# Antibody Fv design against a Flavobacterium TonB C-terminal domain-containing protein

The target is a TonB C-terminal domain-containing protein from Flavobacterium.

Target sequence (residues cited without a chain label): MKKILFSAITLFIVSFASAQATATYIDDAPYNFEEVEIRPEFPGGNNELMSYIGKNFKIPDYEGNGGTLKIAFIIEIDGSITNVKVVKDLGEGTGAEAKRVISSSPKWSSGENRGKKVRVLYELPIKIASQG

Starting Fv, with heavy (HC) and light (LC) chains each numbered sequentially: VH: QVQLVQSGAEVKKPGASVKVSCKASGYTFLGYNIHWVRQAPGQGLEWMGRIKPSKGSTKYAPRLQDRVTMTRDTSTSTVYMELSSLRSEDTAVYYCARYSSKTRSLDYWGQGTTVTVSS VL: DVVMTQSPLSLPVTLGQPASISCKSSQSFLLWIGNTPFNWFQQRPGQSPRRLIYEISKRASGVPDRFSGSGSGTDFTLKISRVEAEDVGVYYCMQLMEGPYTFGQGTRLEIK

The predicted pose of the binder on its target:
């Protein structure tokens, strides 16, 4: 039911129907990470996030040029990670691996605005070096 | 102990090709990638590409990829760089350099090979 | 392409005085996986380049301790605490993070 409703709203917008913003129930819309008063945080902070990614991200035979992979996800009000999407893939399975690692993340602290927990959209850059 | 010894200087006409050799010694040849870097007179360093000796796989700088070919001969521990359709702008010293995955850097360099392209 | 920008391009120094060379990258080099492949090379007159510093701050074997590297993100520095006559040459930063690999323009160090 809820996925169908969400899909219908998305399709309605894509079909150029002059849908008013009938989705006035903004409480479910995620805030941008940079714009919340209290930002979600990986357990132990950014250093532990870097350690988690470094330990779990496995690309044994990467032949690519390197660069910045971008992965977007929502931190829910309970701290769970949802809607994990690869925004910029570097190929050779790096996107799928980033998705696997982020989807397996422990719960984050939730974001807050005006004393209330909010859903937060975050786009995480993961810089991957080439093998020289 | 580690050495990269390059072939001698070359003088070429525009439109010709040049093939520079780089003979490795003092280490396990298949264990280290070889990069090629050139330096035009009075100019800085330009990365050209690299070869993995184990399978011969290559990566080239996009500006050169249509004209550069890198190969190796594992029986002689030698890599080769061939640049075709030479122009006066290709006049440079050409270096080979060994890449170490442990330091992620070019740790040993050949002595350089001067290639002069003149009409 | 990642652009590496050195300053100054020409560096006259009095013997025994410190020298500092800046290298700025067009992209941040904060890695989630592995160490940053950022390097400094020295090229003495008429010689091949020689590795000085790898992984931002690690001195290569045989490099005197008067050479040091530092930096993070986009801003990197090579320092010589007391310049000696044999330090004359051109210094290059290089990134091996993202292909095509790129060097800075070089900084010519001279004794004045």
């Amino acid at each position: 039911m809820k996925k169908i409703l969400f899909s219908a709203i998305t399709l309605f917008i894509v079909s150029f129907a002059s849908a008013q913003a009938t989705a006035t129930y903004i409480d479910d819309a995620p805030y941008n990470f940079e714009e919340v008063e209290i930002r979600p945080e990986f357990p132990g902070g950014n250093n532990e996030l870097m350690s988690y990614i470094g330990k779990n991200f496995k690309i044994p035979d990467y032949e690519g040029n390197g660069g910045t992979l971008k992965i977007a996800f929502i931190i829910e009000i309970d701290g769970s990670i949802t809607n994990v999407k690869v925004v910029k893939d570097l190929g050779e399975g790096t996107g799928a691996e980033a998705k696997r690692v982020i989807s397996s993340s422990p719960k984050w602290s939730s974001g807050e605005n005006r004393g209330k927990k909010v859903r937060v959209l975050y786009e995480l850059p993961i810089k991957i070096a080439s093998q020289g | 102990q580690v050495q990269l010894v390059q072939s001698g200087a070359e003088v070429k006409k525009p439109g010709a090709s040049v093939k520079v050799s780089c003979k490795a010694s003092g280490y396990t040849f298949l264990g280290y990638n070889i990069h090629w870097v050139r330096q035009a007179p009075g100019q800085g360093l330009e990365w050209m590409g690299r070869i993995k000796p184990s399978k011969g796989s290559t990566k080239y700088a996009p500006r050169l990829q249509d004209r550069v070919t890198m190969t190796r001969d594992t029986s002689t521990s030698t890599v080769y760089m061939e640049l075709s359709s030479l122009r006066s702008e290709d006049t440079a010293v050409y270096y080979c350099a060994r890449y170490s995955s442990k330091t992620r850097s070019l740790d040993y360099w050949g002595q350089g090979t001067t290639v002069t392209v003149s009409s | 392409d990642v652009v590496m920008t050195q300053s100054p391009l020409s560096l006259p120094v009095t013997l025994g005085q410190p020298a500092s060379i800046s290298c700025k990258s067009s992209q941040s080099f904060l890695l989630w996986i592995g160490n940053t492949p950022f390097n400094w090379f020295q090229q003495r007159p008429g010689q091949s380049p020689r590795r000085l510093i790898y992984e931002i701050s690690k001195r290569a074997s045989g490099v005197p301790d008067r050479f040091s590297g530092s930096g993070s993100g986009t801003d990197f520095t090579l320092k010589i605490s007391r310049v000696e006559a044999e330090d004359v040459g051109v210094y290059y930063c290089m990134q091996l993070m993202e292909g095509p690999y790129t060097f800075g323009q070089g900084t010519r160090l001279e004794i004045k």

All structures and outcomes here are computed predictions, and none has been measured.

## 1. LC Ile33Tyr

LC Ile33, in CDR-L1, rests against the target's Phe57. With tyrosine there, predicted binding is essentially unchanged, and the starting design remains the incumbent. The tyrosine finds no lasting partner, which suggests that the Phe57 contact alone contributes little at this stage.

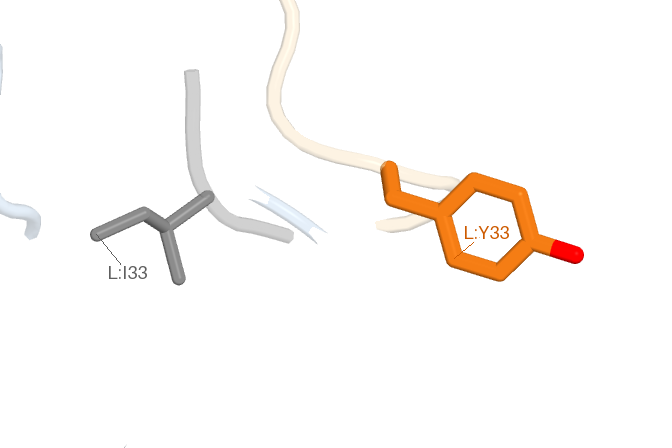
LC Ile33Tyr, with the old binder overlaid on the new pose: old side chain gray, new orange, and no target residue (blue in other close-ups) near enough to draw. Dashes in these pictures mark polar contacts in a single prediction; a bond that most other predictions lack is treated as absent in the text.

## 2. HC Arg104Phe

This candidate replaces a CDR-H3 arginine that only grazes Ala129. Predicted affinity stays about level, so the incumbent stands. The phenylalanine makes no stable contact, apparently lying at the edge of the site. Elsewhere, HC Lys59 settles against Glu63 and LC Gln27 loses its hydrogen bond to Lys127.

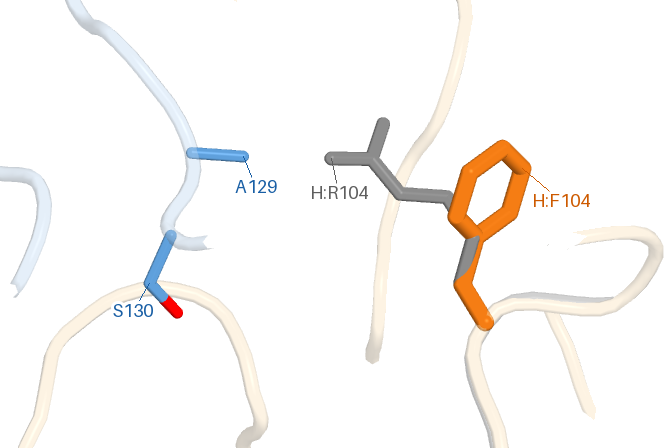
HC Arg104Phe beside target Ala129 and Ser130.

## 3. LC Gln27Asp

LC Gln27, in CDR-L1, hydrogen-bonds to Lys127. The aspartate candidate is predicted to bind about as well as the incumbent and is not kept. Despite their opposite charges, the aspartate hardly meets Lys127, perhaps because it is too short to form a salt bridge.

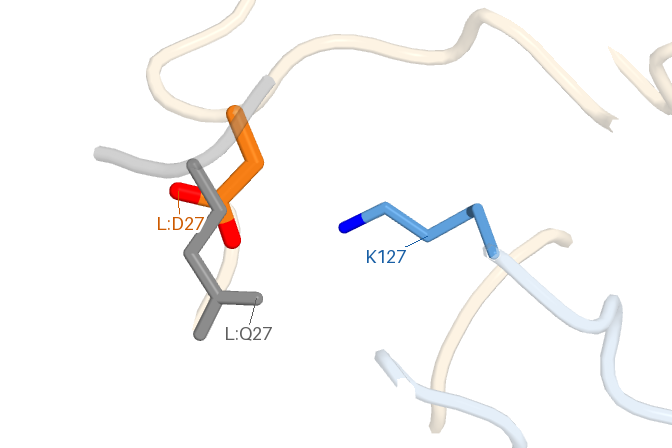
LC Gln27Asp with target Lys127.

## 4. HC Lys52Arg, LC Trp32Val and LC Met97Leu

HC Lys52 (CDR-H2) forms a salt bridge with Glu63, and LC Trp32 (CDR-L1) brushes Lys127. LC Met97 (CDR-L3) lies against Lys127 and Ala129 while its backbone bonds to Ser130. Predicted binding is stronger with the three changes, and this candidate becomes the incumbent.

HC Arg52 keeps the salt bridge and adds a hydrogen bond to the Tyr62 backbone. LC Val32 packs against Lys127, while LC Leu97 retains Ala129 and backbone pairing with Ser130. Neighbors also gain: HC Lys55 forms a salt bridge with Asp61, HC Ser57 hydrogen-bonds to Glu63, and LC Ile33 reaches Ile126. Both chains seem to fit more closely, though this candidate alone cannot assign the credit.

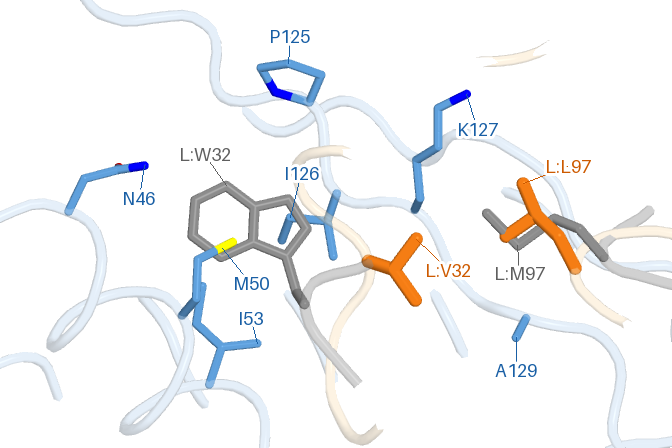
LC Met97Leu and LC Trp32Val among target residues including Met50, Ile53, Lys127 and Ala129.

## 5. LC Val32Lys

The valine lying against Lys127 becomes lysine. Predicted affinity decreases, and valine stays. The new side chain still touches Lys127, so the cost may come from pairing positive charges or from fitting a long, flexible residue where a compact one sat.

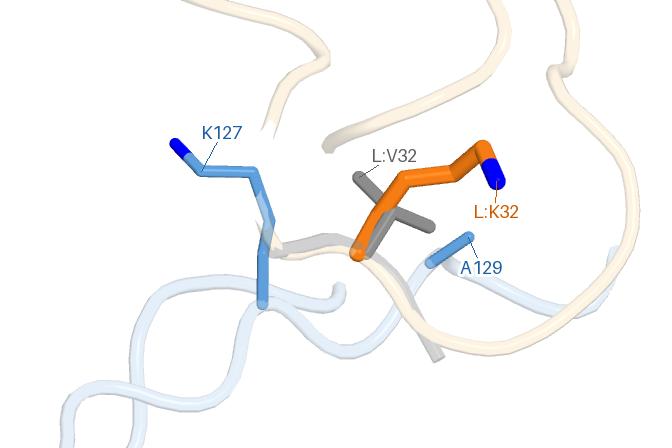
LC Val32Lys near target Lys127 and Ala129.

## 6. LC Val32Trp

The same valine, in contact with Lys127, reverts to the original tryptophan. This is computed to be unfavorable and is discarded.

The tryptophan touches Leu49, Met50, Ile53, Leu124, Ile126 and Lys127, and hydrogen-bonds to the Pro125 backbone. However, LC Leu31 trades Met50 and Pro125 for Lys127, suggesting that the large ring displaces its neighbor. A wider set of contacts need not mean a better fit. The reversion also isolates valine as a useful part of candidate 4.

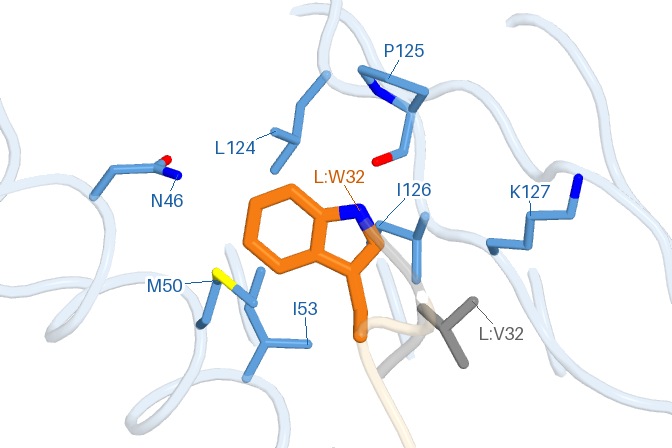
LC Val32Trp with target residues including Met50, Ile53 and Leu124 through Lys127.

## 7. LC Leu97Val

LC Leu97 contacts Ala129 and pairs its backbone with that of Ser130. With valine, the Fv is predicted to bind worse, so leucine is retained. Both interactions survive, LC Pro37 reaches Ala129, and LC Glu98 exchanges its Gly67 contact for a salt bridge to Lys127. These contacts do not explain the decline.

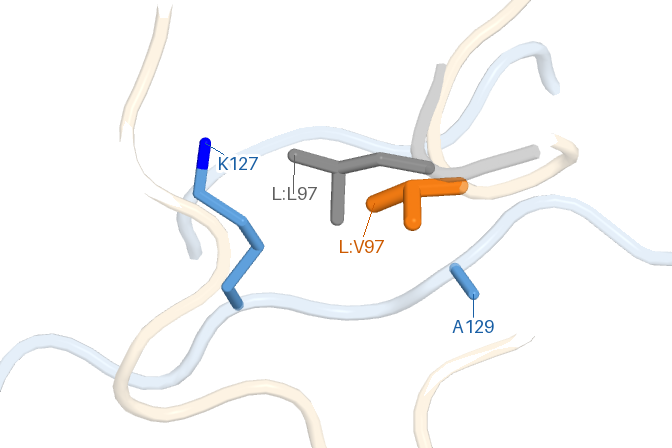
LC Leu97Val beside target Lys127 and Ala129.

## 8. HC Lys55Arg, LC Ile33Asp and LC Tyr101Lys

HC Lys55 (CDR-H2) forms a salt bridge with Asp61. LC Ile33 now sits against Ile53, Phe57 and Ile126, its backbone paired with that of Lys127. LC Tyr101 (CDR-L3) packs and hydrogen-bonds along Ser130 to Gly132. Predicted binding is reduced, and none of the changes is kept.

HC Arg55 switches to Glu63, LC Asp33 disengages, and LC Lys101 holds only a hydrogen bond to Ser130. LC Leu31 also loses its backbone bond to Lys127. Placing a charge at a hydrophobic patch and removing an aromatic ring are both plausible causes, but they cannot be separated here.

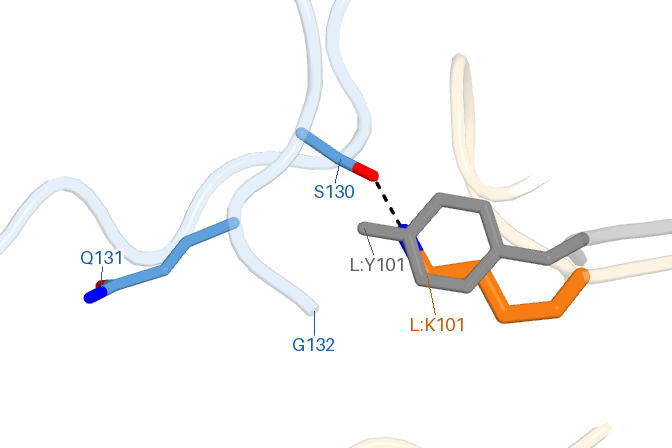
LC Tyr101Lys with target Ser130, Gln131 and Gly132.

## 9. HC Arg50His, HC Lys59Tyr and HC Tyr99Ser

In CDR-H2, HC Arg50 forms a salt bridge with Glu63 and touches Gly132, while HC Lys59 bonds to the Glu63 backbone. HC Tyr99 (CDR-H3) also rests on Gly132. Predicted binding is far weaker, and the incumbent stays.

The modelled complex is too uncertain for its contacts to be read. The changes may together undermine the hold on both Glu63 and the target's C-terminal end.

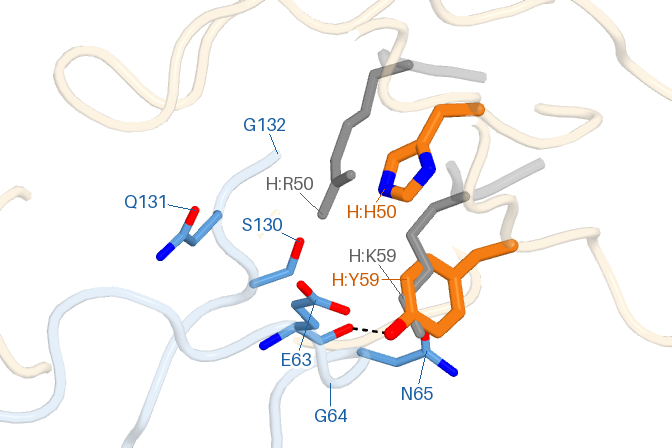
HC Arg50His and HC Lys59Tyr with target Glu63 through Asn65 and Ser130 through Gly132.

## 10. HC Arg50Gln

Here HC Arg50, the partner of Glu63 and Gly132, changes alone. Predicted affinity is about the same, and arginine is carried forward.

Glutamine gives up the salt bridge but stays against Gly132 and hydrogen-bonds to the backbones of Gln131 and Gly132. HC Lys59 gains bonds to Ser130 and the Gly64 backbone, while HC Ser57 loses its bond to Glu63. The new hydrogen bonds probably offset the losses.

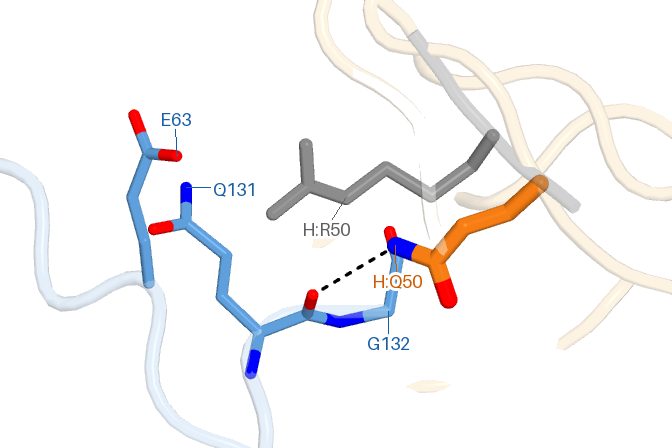
HC Arg50Gln near target Glu63, Gln131 and Gly132.

## 11. HC Lys59Pro, HC Tyr99Ile and HC Arg104Tyr

In the incumbent, HC Lys59 bonds to the Glu63 backbone, HC Tyr99 contacts Gly132, and HC Arg104 skims Ala129. The combination is computed to be unfavorable and is dropped.

HC Pro59 only brushes Asn65, HC Ile99 still meets Gly132, and HC Tyr104 packs against Ala129, which LC Leu97 releases. Proline cannot donate the hydrogen bond that lysine made, a possible cause, although the other changes may contribute.

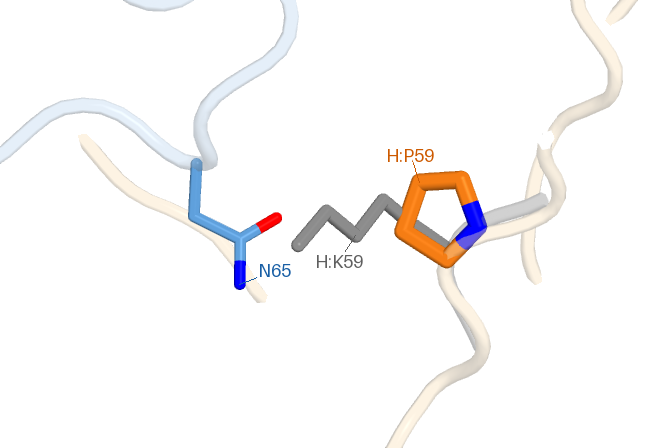
HC Lys59Pro near target Asn65, with the old binder overlaid on the new pose.

## 12. LC Ser28Phe

LC Ser28, in CDR-L1, hydrogen-bonds through its backbone to Lys127. Predicted affinity decreases with phenylalanine, so serine remains.

The bond disappears, and the phenylalanine scarcely reaches Lys127, which now pairs with LC Glu98. The salt bridge from HC Lys55 to Asp61 is also lost. A bulky side chain may shift the loop enough to spoil even a backbone contact.

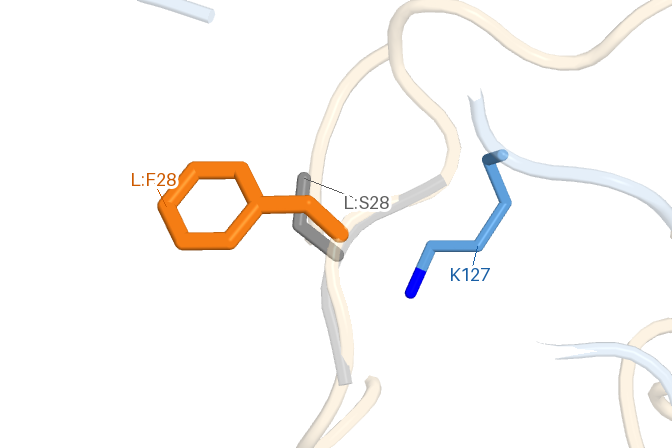
LC Ser28Phe beside target Lys127.

## 13. HC Asn33Arg, HC Arg52Gly and LC Gly34Leu

HC Asn33 (CDR-H1) touches Gly132 and bonds to its backbone, HC Arg52 holds Tyr62 and Glu63, and LC Gly34 (CDR-L1) grazes Gly54. This candidate is predicted to bind much worse and is set aside.

HC Arg33 bonds to the Gln131 and Gly132 backbones, but HC Gly52 has no stable partner and LC Leu34 only skims Ala129. HC Lys55, HC Ser57 and LC Val32 lose their interactions with Asp61, Glu63 and Lys127, respectively. A loosened grip on the acidic stretch from Asp61 to Glu63 probably matters, though no single change can be blamed.

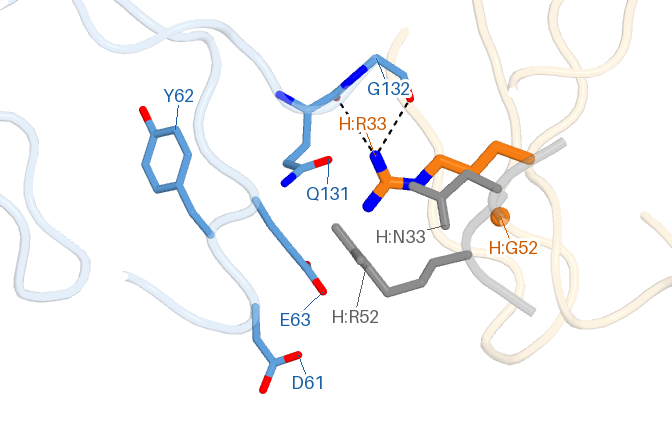
HC Asn33Arg and HC Arg52Gly with target Asp61 through Glu63, Gln131 and Gly132.

## 14. LC Gly99Phe

LC Gly99, in CDR-L3, meets the target only through a backbone-to-backbone hydrogen bond with Asn65. Predicted affinity increases with phenylalanine, making this candidate the incumbent. The bond persists, and the residue now packs against Asn65, Ser130 and Gly132. The ring likely fills space that glycine left open between the target's loop and its tail.

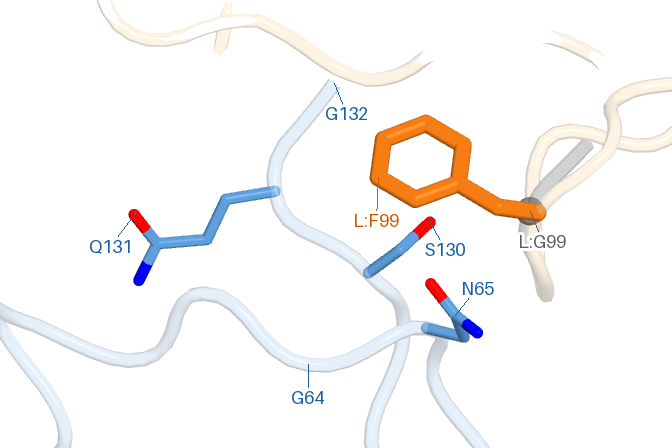
LC Gly99Phe with target Gly64, Asn65 and Ser130 through Gly132.

## 15. HC Ser57Asp

HC Ser57, in CDR-H2, makes only glancing contact with Glu63 in this incumbent. Predicted binding is improved by aspartate, and the change is kept.

The new carboxylate lies near Glu63, a like charge, so local chemistry does not explain the gain. The salt bridges from HC Arg50 to Glu63 and HC Lys55 to Asp61 vanish too. Meanwhile, LC Gln27 bonds to Lys127, LC Leu31 trades Pro125 for Leu124, and LC Ile33 gains Ile128. The benefit may be indirect, through a better seating of CDR-L1.

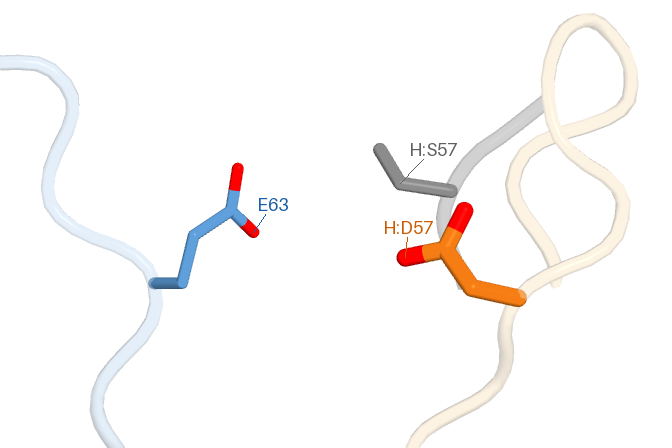
HC Ser57Asp next to target Glu63.

## Final design

Candidate 15 is the best overall, with predicted binding far stronger than that of the starting Fv. It carries HC Lys52Arg, HC Ser57Asp, LC Trp32Val, LC Met97Leu and LC Gly99Phe, and its interface is modelled with confidence.

Final sequence: VH: QVQLVQSGAEVKKPGASVKVSCKASGYTFLGYNIHWVRQAPGQGLEWMGRIRPSKGDTKYAPRLQDRVTMTRDTSTSTVYMELSSLRSEDTAVYYCARYSSKTRSLDYWGQGTTVTVSS VL: DVVMTQSPLSLPVTLGQPASISCKSSQSFLLVIGNTPFNWFQQRPGQSPRRLIYEISKRASGVPDRFSGSGSGTDFTLKISRVEAEDVGVYYCMQLLEFPYTFGQGTRLEIK

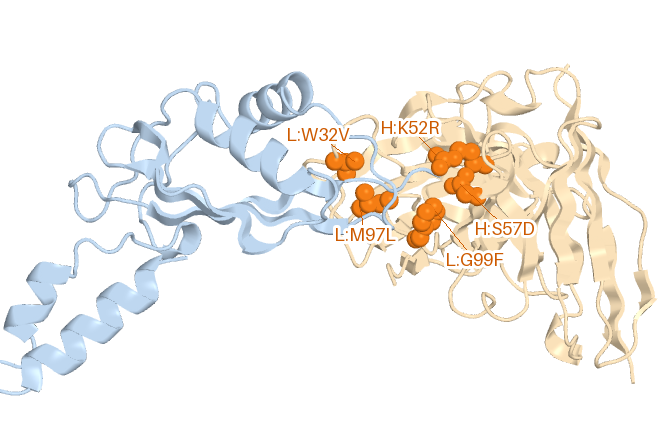
The final complex, with the target pale blue, the binder pale orange and side chains that differ from the start as orange spheres.

## What the predictions favor

At the target's tail, Ala129 to Gly132, the predictions favor aromatic walls and hydrogen-bonding partners. HC Tyr99, LC Phe99 and LC Tyr101 surround Gly132, together with HC Asn33, HC His35 and HC Arg50, where glutamine serves about equally. LC Leu97 secures Ala129 and the Ser130 backbone and is preferred to valine.

Along the strand around Lys127, they favor backbone hydrogen bonds from LC Ser28, LC Leu31 and LC Ile33, supported by aliphatic packing. LC Leu31 covers Met50 and Leu124, LC Ile33 covers Phe57, Ile59, Ile126 and Ile128, and compact LC Val32 lies against Lys127. Lysine or tryptophan at LC position 32 and phenylalanine at LC position 28 are best avoided.

At Glu63, the favored design has a salt bridge from HC Arg52 and a bond from HC Lys59 to the target backbone. Charge matching alone is a poor guide, since HC Asp57 is favorable there. The largest predicted losses come from combined changes that alter the partners of both Glu63 and Gly132, so avoid replacing those anchors together.